A protein surface that mixes exposed hydrocarbon with charged side chains and open backbone sets a binder two tasks: it must cover the greasy parts, and it must replace the hydrogen bonds that polar groups lose when water leaves. Here that surface belongs to an NlpC/P60 domain-containing protein from Acinetobacter, and the binder is a nanobody. Every structure and binding outcome below comes from computation rather than experiment.

The target sequence: MIEQLLNRERRADYDCQDFVNEAWELITGEDLAQRLLDHQNHRKLLERLDEPVSPCLVYFSSARYENHVGLFYSGKVLHLANAAQYVPLDLIFGFDQCEFYR

The starting nanobody: QVQLQESGGGLVQAGGSLRLSCAASGTTSSIKAMGWYRQAPGKEREFVAAIYSDGSTYYADSVKGRFTISRDNAKNTVYLQMNSLKPEDTAVYYCAVRLRTRDIRVRPSYWGQGTQVTVSS

The two are predicted to dock like this:
Amino acid sequence: MIEQLLNRERRADYDCQDFVNEAWELITGEDLAQRLLDHQNHRKLLERLDEPVSPCLVYFSSARYENHVGLFYSGKVLHLANAAQYVPLDLIFGFDQCEFYR
Amino acid sequence: QVQLQESGGGLVQAGGSLRLSCAASGTTSSIKAMGWYRQAPGKEREFVAAIYSDGSTYYADSVKGRFTISRDNAKNTVYLQMNSLKPEDTAVYYCAVRLRTRDIRVRPSYWGQGTQVTVSS
């Protein structure tokens, strides 16, 4: 299922959020872009989680770098660095904290 | 605090090998994993390989079969054996450690200063 995602590369018109939107729809069948819009407009809030569940969104932040997003799935995180990677959460460096939503 | 001492970078021809080392010192009992990340010019820093304190290893797809990470527990030192090097492996290689926390959302880690690996054709 997810192997088709692992050839994605970062481009000017394709970033980490675009990758997660594509991966979310592949895994869940849901349009994540619309889901996020509903959340921002307070129509259907995302659930904040203390620990990750499969699948869930992972938002990474730090004081020094741009924010980043990944998708927790089956014990690892799908995310777009220069290219797609699927690695344990612990191994995504450069961020001081993360938060989980579904 | 954890201090990281990297070594082993350099210039090598395509098809060649290099071995990187990273020694951790200081308050090392909290280290959960140690690993290697790299950054080529104009690119973002990316995961290469890591080893957990329990011995589990992980590799980026682009290096599987060519790179091997290993650890000397007595020295808190990790090694990255890089074989069959390609020009696209050219980057600054950073050693990094992941620290244990009670809250998985808090992500303390520490980086080395980086070592240049240049692979010429």

Numbering runs sequentially along each chain, without an antibody scheme. In the starting model, the nanobody's framework and CDR loops surround the target's Pro88 to Phe93 stretch, while CDR3 also runs alongside target residues Asp96 to Phe100.

The first round combines Y58W in CDR2 with V97M in CDR3. This binder should bind much less avidly than the starting design. Trp58 keeps the tyrosine's contacts with target Pro88 and Leu91 and adds Lys76, while binder position 97 only grazes target Phe93 either way. Binder Tyr52 loses its hydrogen bond to target Asp90. The bulkier ring may disturb its neighbours, but the two changes cannot be separated.

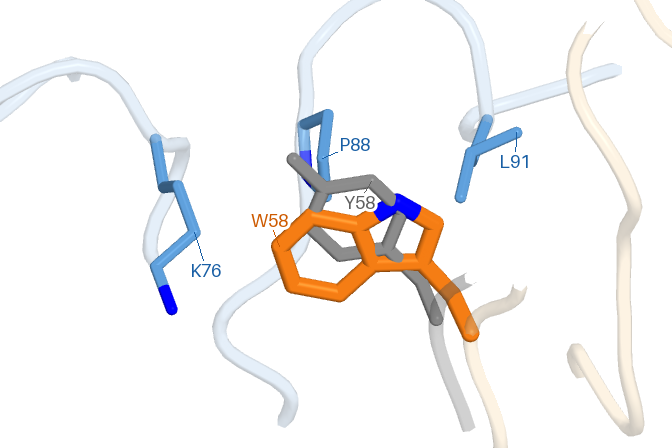
Y58W beside target Lys76, Pro88 and Leu91, with the old side chain gray, the new one orange and target residues blue. The close-ups each come from a single predicted structure, whose polar contacts are dashed; the description keeps to bonds found in a majority of the models.

The call for R105A, in CDR3, is that predicted binding is down. Arg105 forms a salt bridge with target Asp50, packs against Cys98 and Phe100, and pairs its backbone with Cys98. Alanine keeps only a faint touch on Cys98, so the arginine's charge and reach probably both help.

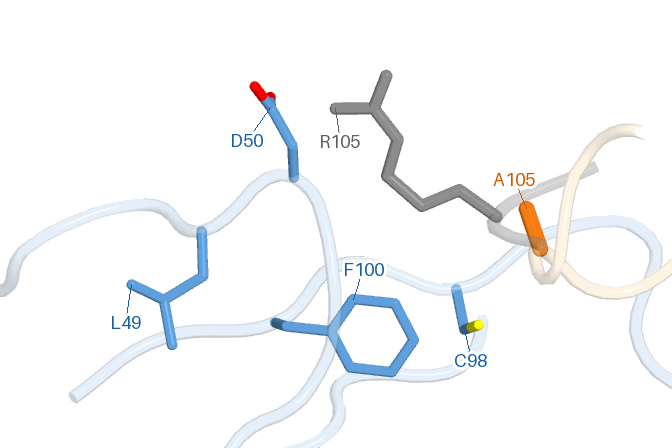
R105A with target Asp50, Cys98 and Phe100.

With V106I, modelled binding stays put. Valine brushes target Asp96, and isoleucine brushes Gln97 as well. The extra carbon apparently buries too little to matter, and the starting design stands.

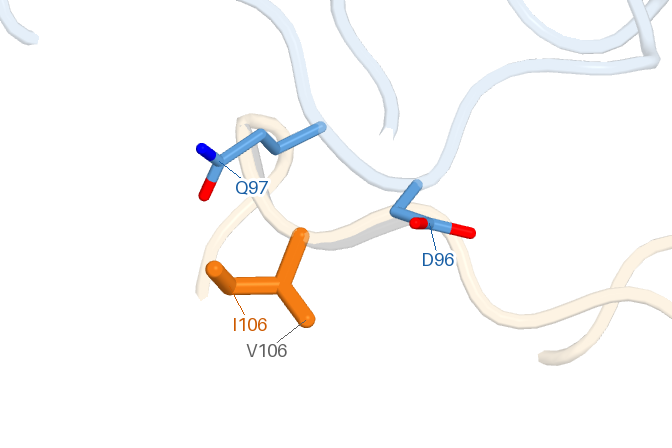
V106I with target Asp96 and Gln97.

Compared with the best design so far, the binder carrying S109E shows a predicted gain in affinity. Like serine, glutamate rests against target Phe93, but it also hydrogen-bonds to the backbone of Gly94, and binder Arg107 gains a bond to the backbone of target Phe95. A longer polar side chain seems to suit this loop. S109E is carried forward.

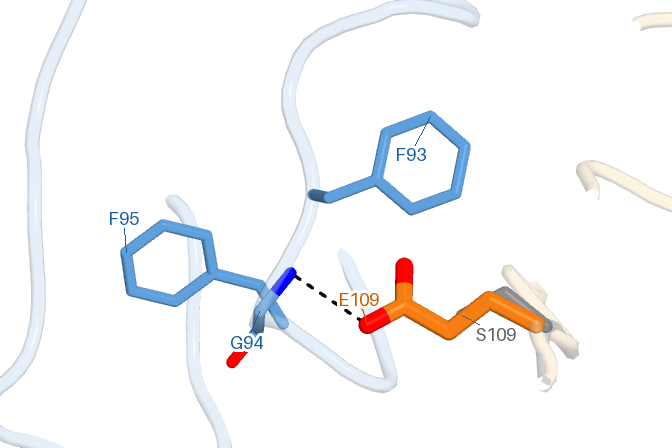
S109E with target Phe93, Gly94 and Phe95.

The binder with Y58F should bind about as avidly as the best design so far. Either ring packs against target Pro88 and Leu91, suggesting that the hydroxyl adds little here. The change is not kept.

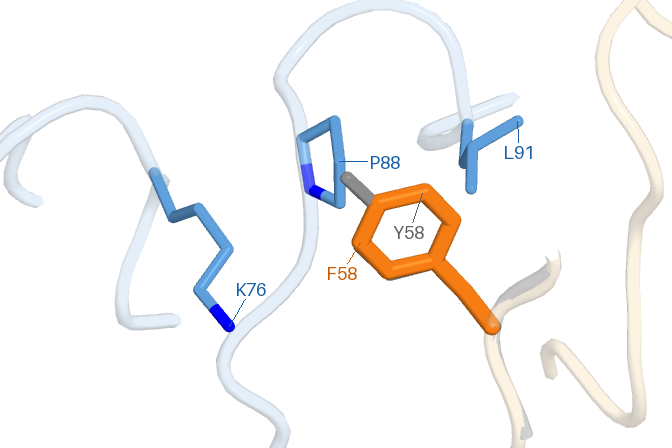
Y58F with target Lys76, Pro88 and Leu91.

For R107K, the computed call is that binding is down. Arg107 lies against target Phe60, Leu89 and Asp96 to Cys98, and hydrogen-bonds to the backbone of Leu89, Ile92 and Phe95. Lysine keeps the charge but loses the Ile92 and Phe95 bonds and some packing. Its amine probably cannot span the backbone oxygens that a broad, flat guanidinium reaches.

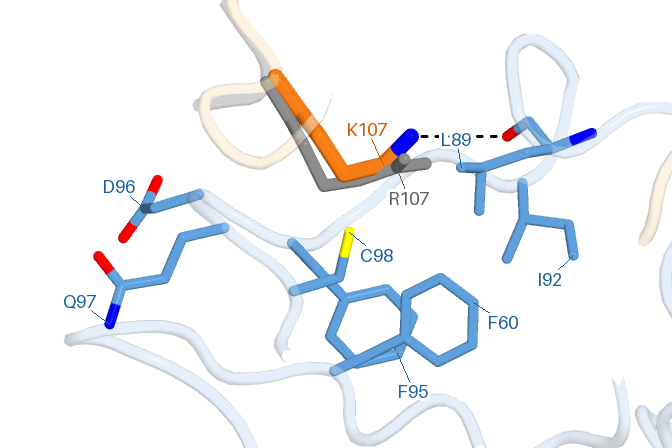
R107K with target Phe60, Leu89, Ile92 and Phe95.

When Y52W, Y58F and R100P are made together, predicted binding goes down sharply. In CDR2, Tyr52 packs against target Pro88, Asp90 and Leu91 and hydrogen-bonds to Asp90, whereas Trp52 retains only Pro88. Phe58 packs as before, and binder position 100 has no steady contact. The lost coverage is a plausible cause, though no change is isolated.

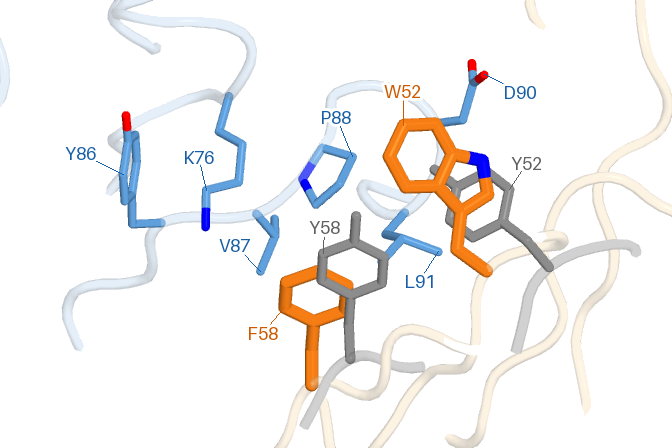
Y52W and Y58F with target Pro88, Asp90 and Leu91.

The binder carrying T28I, Y52W and A96V shows a modelled gain in affinity over the best design so far. This time Trp52 covers target Pro88, Asp90 and Leu91, though without the hydrogen bond. Val96 offers target Phe93 more hydrocarbon than alanine does, and Ile28 in CDR1 makes no lasting contact. Binder Tyr58 also gains contacts with target Tyr86 and Val87. The credit belongs to the set, and all three are carried forward.

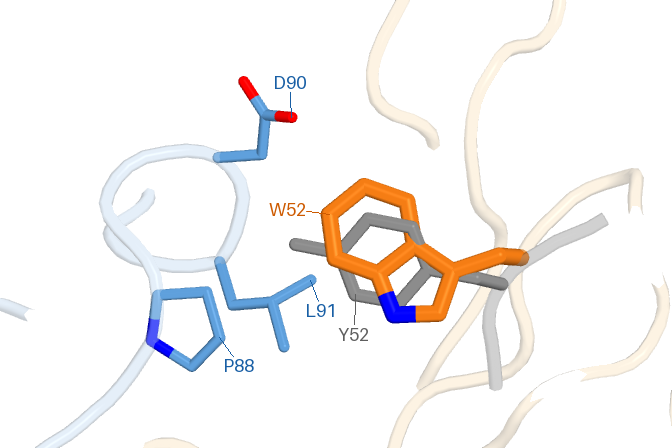
Y52W with target Pro88, Asp90 and Leu91.

With Y58S, the binder should bind roughly as avidly as the best design so far. Tyr58 now hydrogen-bonds to target Lys76 and the Tyr86 backbone and packs against Val87, Pro88 and Leu91, while serine merely skims the last two. The contacts do not explain why losing so much costs so little. Tyrosine stays.

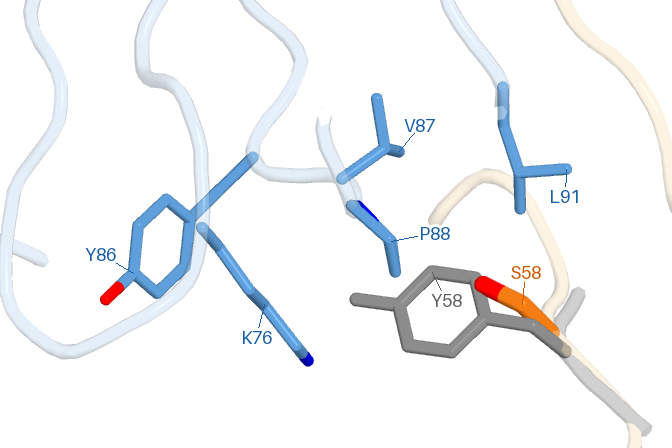
Y58S with target Lys76, Tyr86, Pro88 and Leu91.

The call for W52K with I104W is that predicted binding is far down. Lys52 touches only target Pro88, giving up Asp90 and Leu91. In CDR3, Trp104 keeps isoleucine's contacts with target Pro52, Leu89 and Phe100 and adds Glu51. Uncovering Leu91 may be costly, or the larger ring may fit poorly.

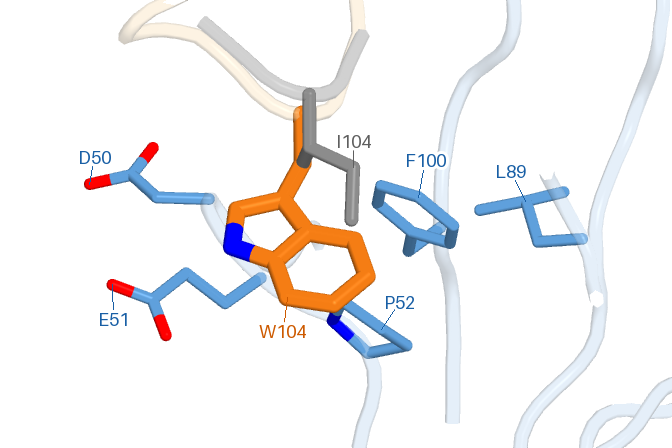
I104W with target Glu51, Pro52, Leu89 and Phe100.

With R107L and E109L, expected binding falls steeply, and the model cannot place the binder with confidence. Leucine side chains cannot form the hydrogen bonds that Arg107 and Glu109 make to the target's backbone. That is a likely cause, but there is no reliable structure to check.

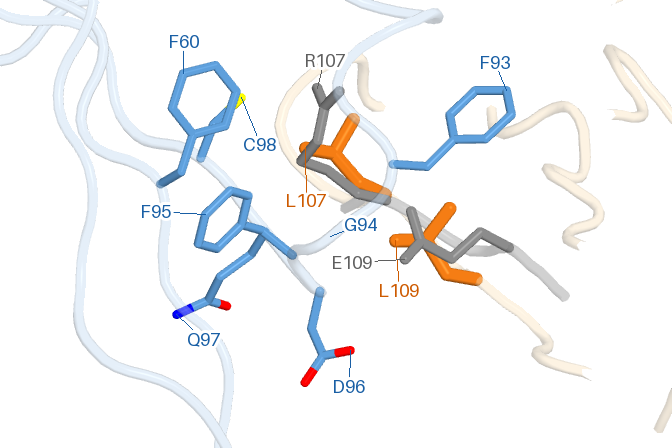
R107L and E109L with target Phe60 and Phe93 to Cys98.

Relative to the best design so far, the binder carrying R98I shows a large predicted loss of affinity. Again, no dependable binding position emerges. Binder Arg98 hydrogen-bonds to the backbone of target Asp90 and Ile92 and lies against Phe93. Isoleucine offers only hydrocarbon, so this single change suggests that the arginine anchors the interface.

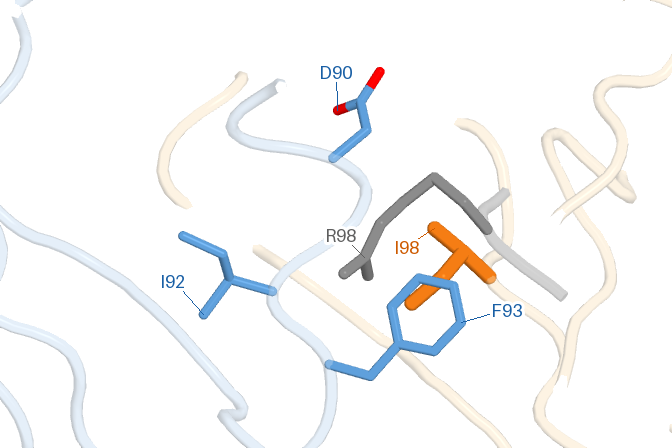
R98I with target Asp90, Ile92 and Phe93.

The binder with Y58F and R100P should bind more avidly than the best design so far. Phe58 gives up the hydroxyl's hydrogen bonds but still packs against target Lys76, Val87, Pro88 and Leu91, and framework Glu46 gains a bond to target Asn82. Binder Pro100 makes no steady contact, though it might stiffen CDR3. Both changes are kept. This design differs from the seventh round's only by T28I and A96V, so those two together appear to matter greatly.

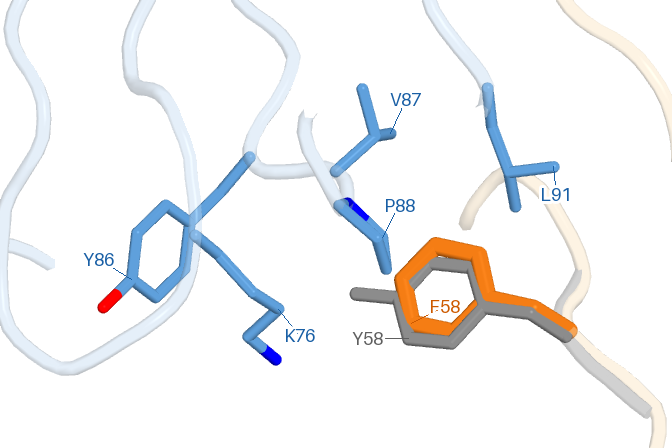
Y58F with target Lys76, Val87, Pro88 and Leu91.

For A33V, W52F and V96A together, the computed call is that binding is far down. Position 33 in CDR1 trades a light touch on target Leu91 for packing against Phe93. Phe52 covers target Pro88, Asp90 and Leu91, and Ala96 still meets Phe93. Framework contacts with target Arg10, Asn82 and the Phe93 backbone fall away. The binder may sit differently, but the local contacts do not explain so large a drop.

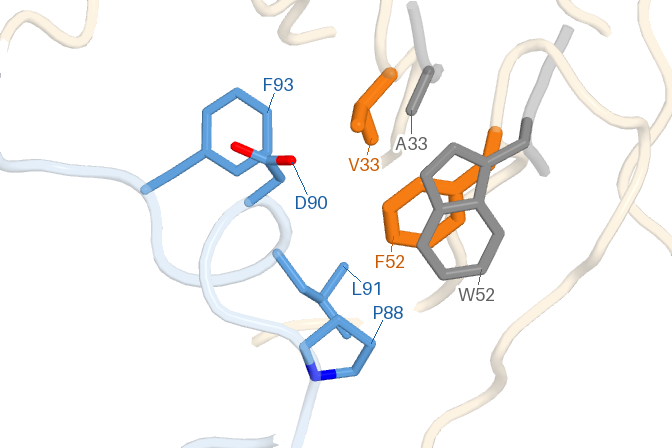
W52F and A33V with target Pro88, Asp90, Leu91 and Phe93.

With F58Y, V106I and E109S, predicted binding goes down a long way. Tyr58 loses target Lys76 and Val87, and Ile106 remains peripheral. Ser109 bonds to the backbone of target Gly94 and Phe95 but leaves Phe93, while framework Phe47 loses target Gln85 and Val87. Since V106I alone was neutral earlier, the two reversions are the likelier cause.

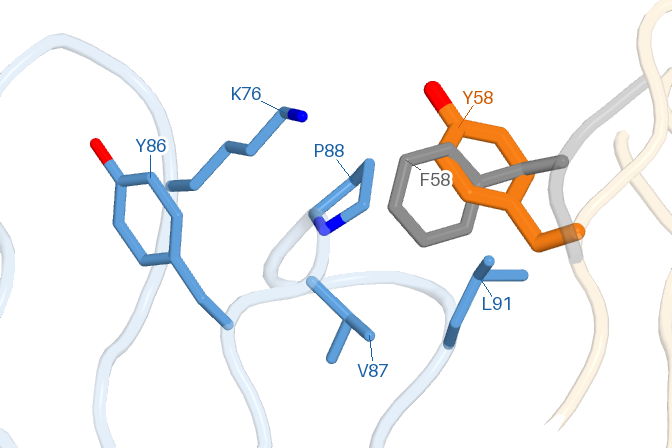
F58Y with target Lys76, Val87, Pro88 and Leu91.

The binder carrying V106Y, R107V and E109W shows a large modelled loss of affinity against the best design so far. Tyr106 packs against target Gln97, and Trp109 shifts from Phe93 to Gly94 and Phe95. Val107 keeps only its backbone pairing with target Asp96. The new rings apparently cannot make up for the arginine's lost network.

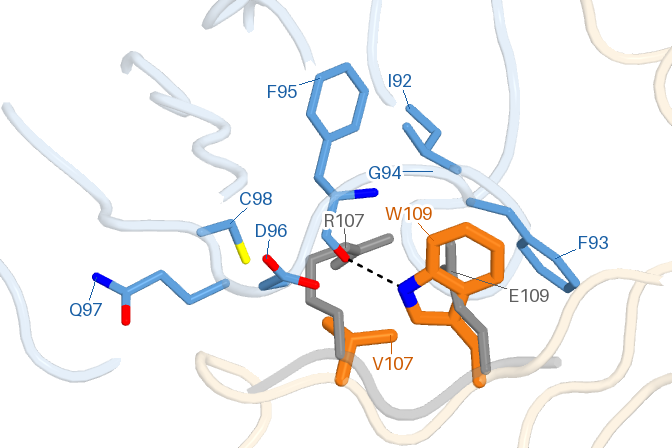
R107V and E109W with target Ile92 to Cys98.

With A50W, I104F and R107Y, the binder should bind far less avidly than the best design so far, and its placement is uncertain. The original residues sit against target Leu91, Phe100 and Phe60, respectively. Three rings may crowd these spots, and Arg107 is again missing, but the cause remains unresolved.

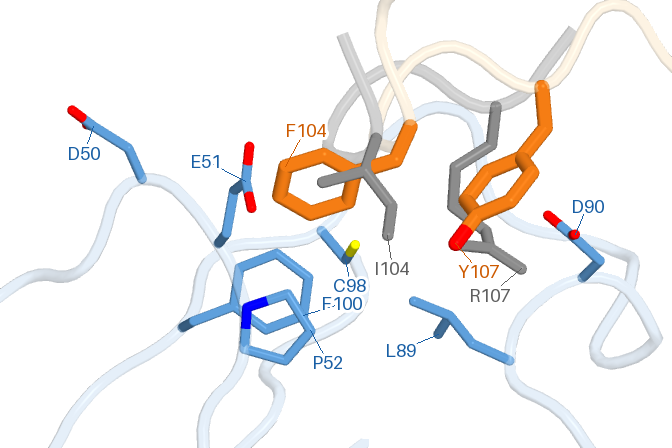
I104F and R107Y, laid onto the earlier design's pose, with target Pro52, Leu89, Cys98 and Phe100.

The best design overall comes from the thirteenth round and carries T28I, Y52W, Y58F, A96V, R100P and S109E. Its interface is modelled confidently, and it is predicted to bind far better than the start.

Its sequence: QVQLQESGGGLVQAGGSLRLSCAASGTISSIKAMGWYRQAPGKEREFVAAIWSDGSTFYADSVKGRFTISRDNAKNTVYLQMNSLKPEDTAVYYCVVRLPTRDIRVRPEYWGQGTQVTVSS

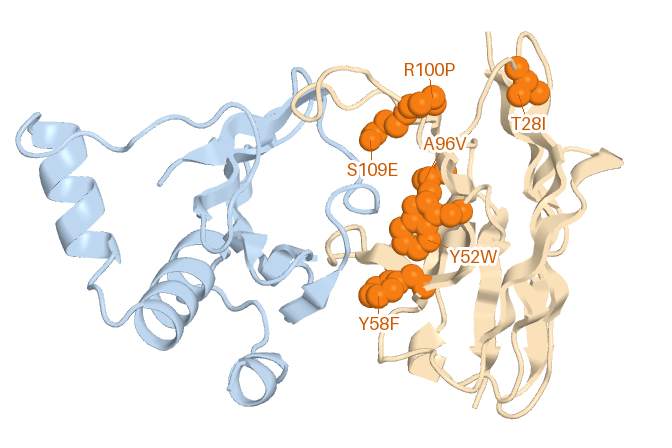
The whole final complex, with the target pale blue, the binder pale orange and side chains that differ from the start as orange spheres.

The predictions favor a binder that satisfies the target's exposed backbone from Leu89 to Gly94, using arginine at binder positions 98 and 107 and glutamate at 109. They also favor binder Arg105, which pairs with target Asp50 and lies on Phe100.

Around these polar anchors, the favored design covers target Pro88 and Leu91 with Trp52 and Phe58, although position 58 also tolerates serine in one setting. Binder Tyr37, Val96 and Trp111 surround target Phe93, and Ile104 meets target Pro52, Leu89 and Phe100. The evidence for these hydrophobic choices is weaker, since it comes from combined changes or from contacts alone.

The predictions argue against replacing the three interface arginines, even with lysine at 107, and against assuming that a larger ring or an added contact means tighter binding. Each change is best judged alongside the others that accompany it.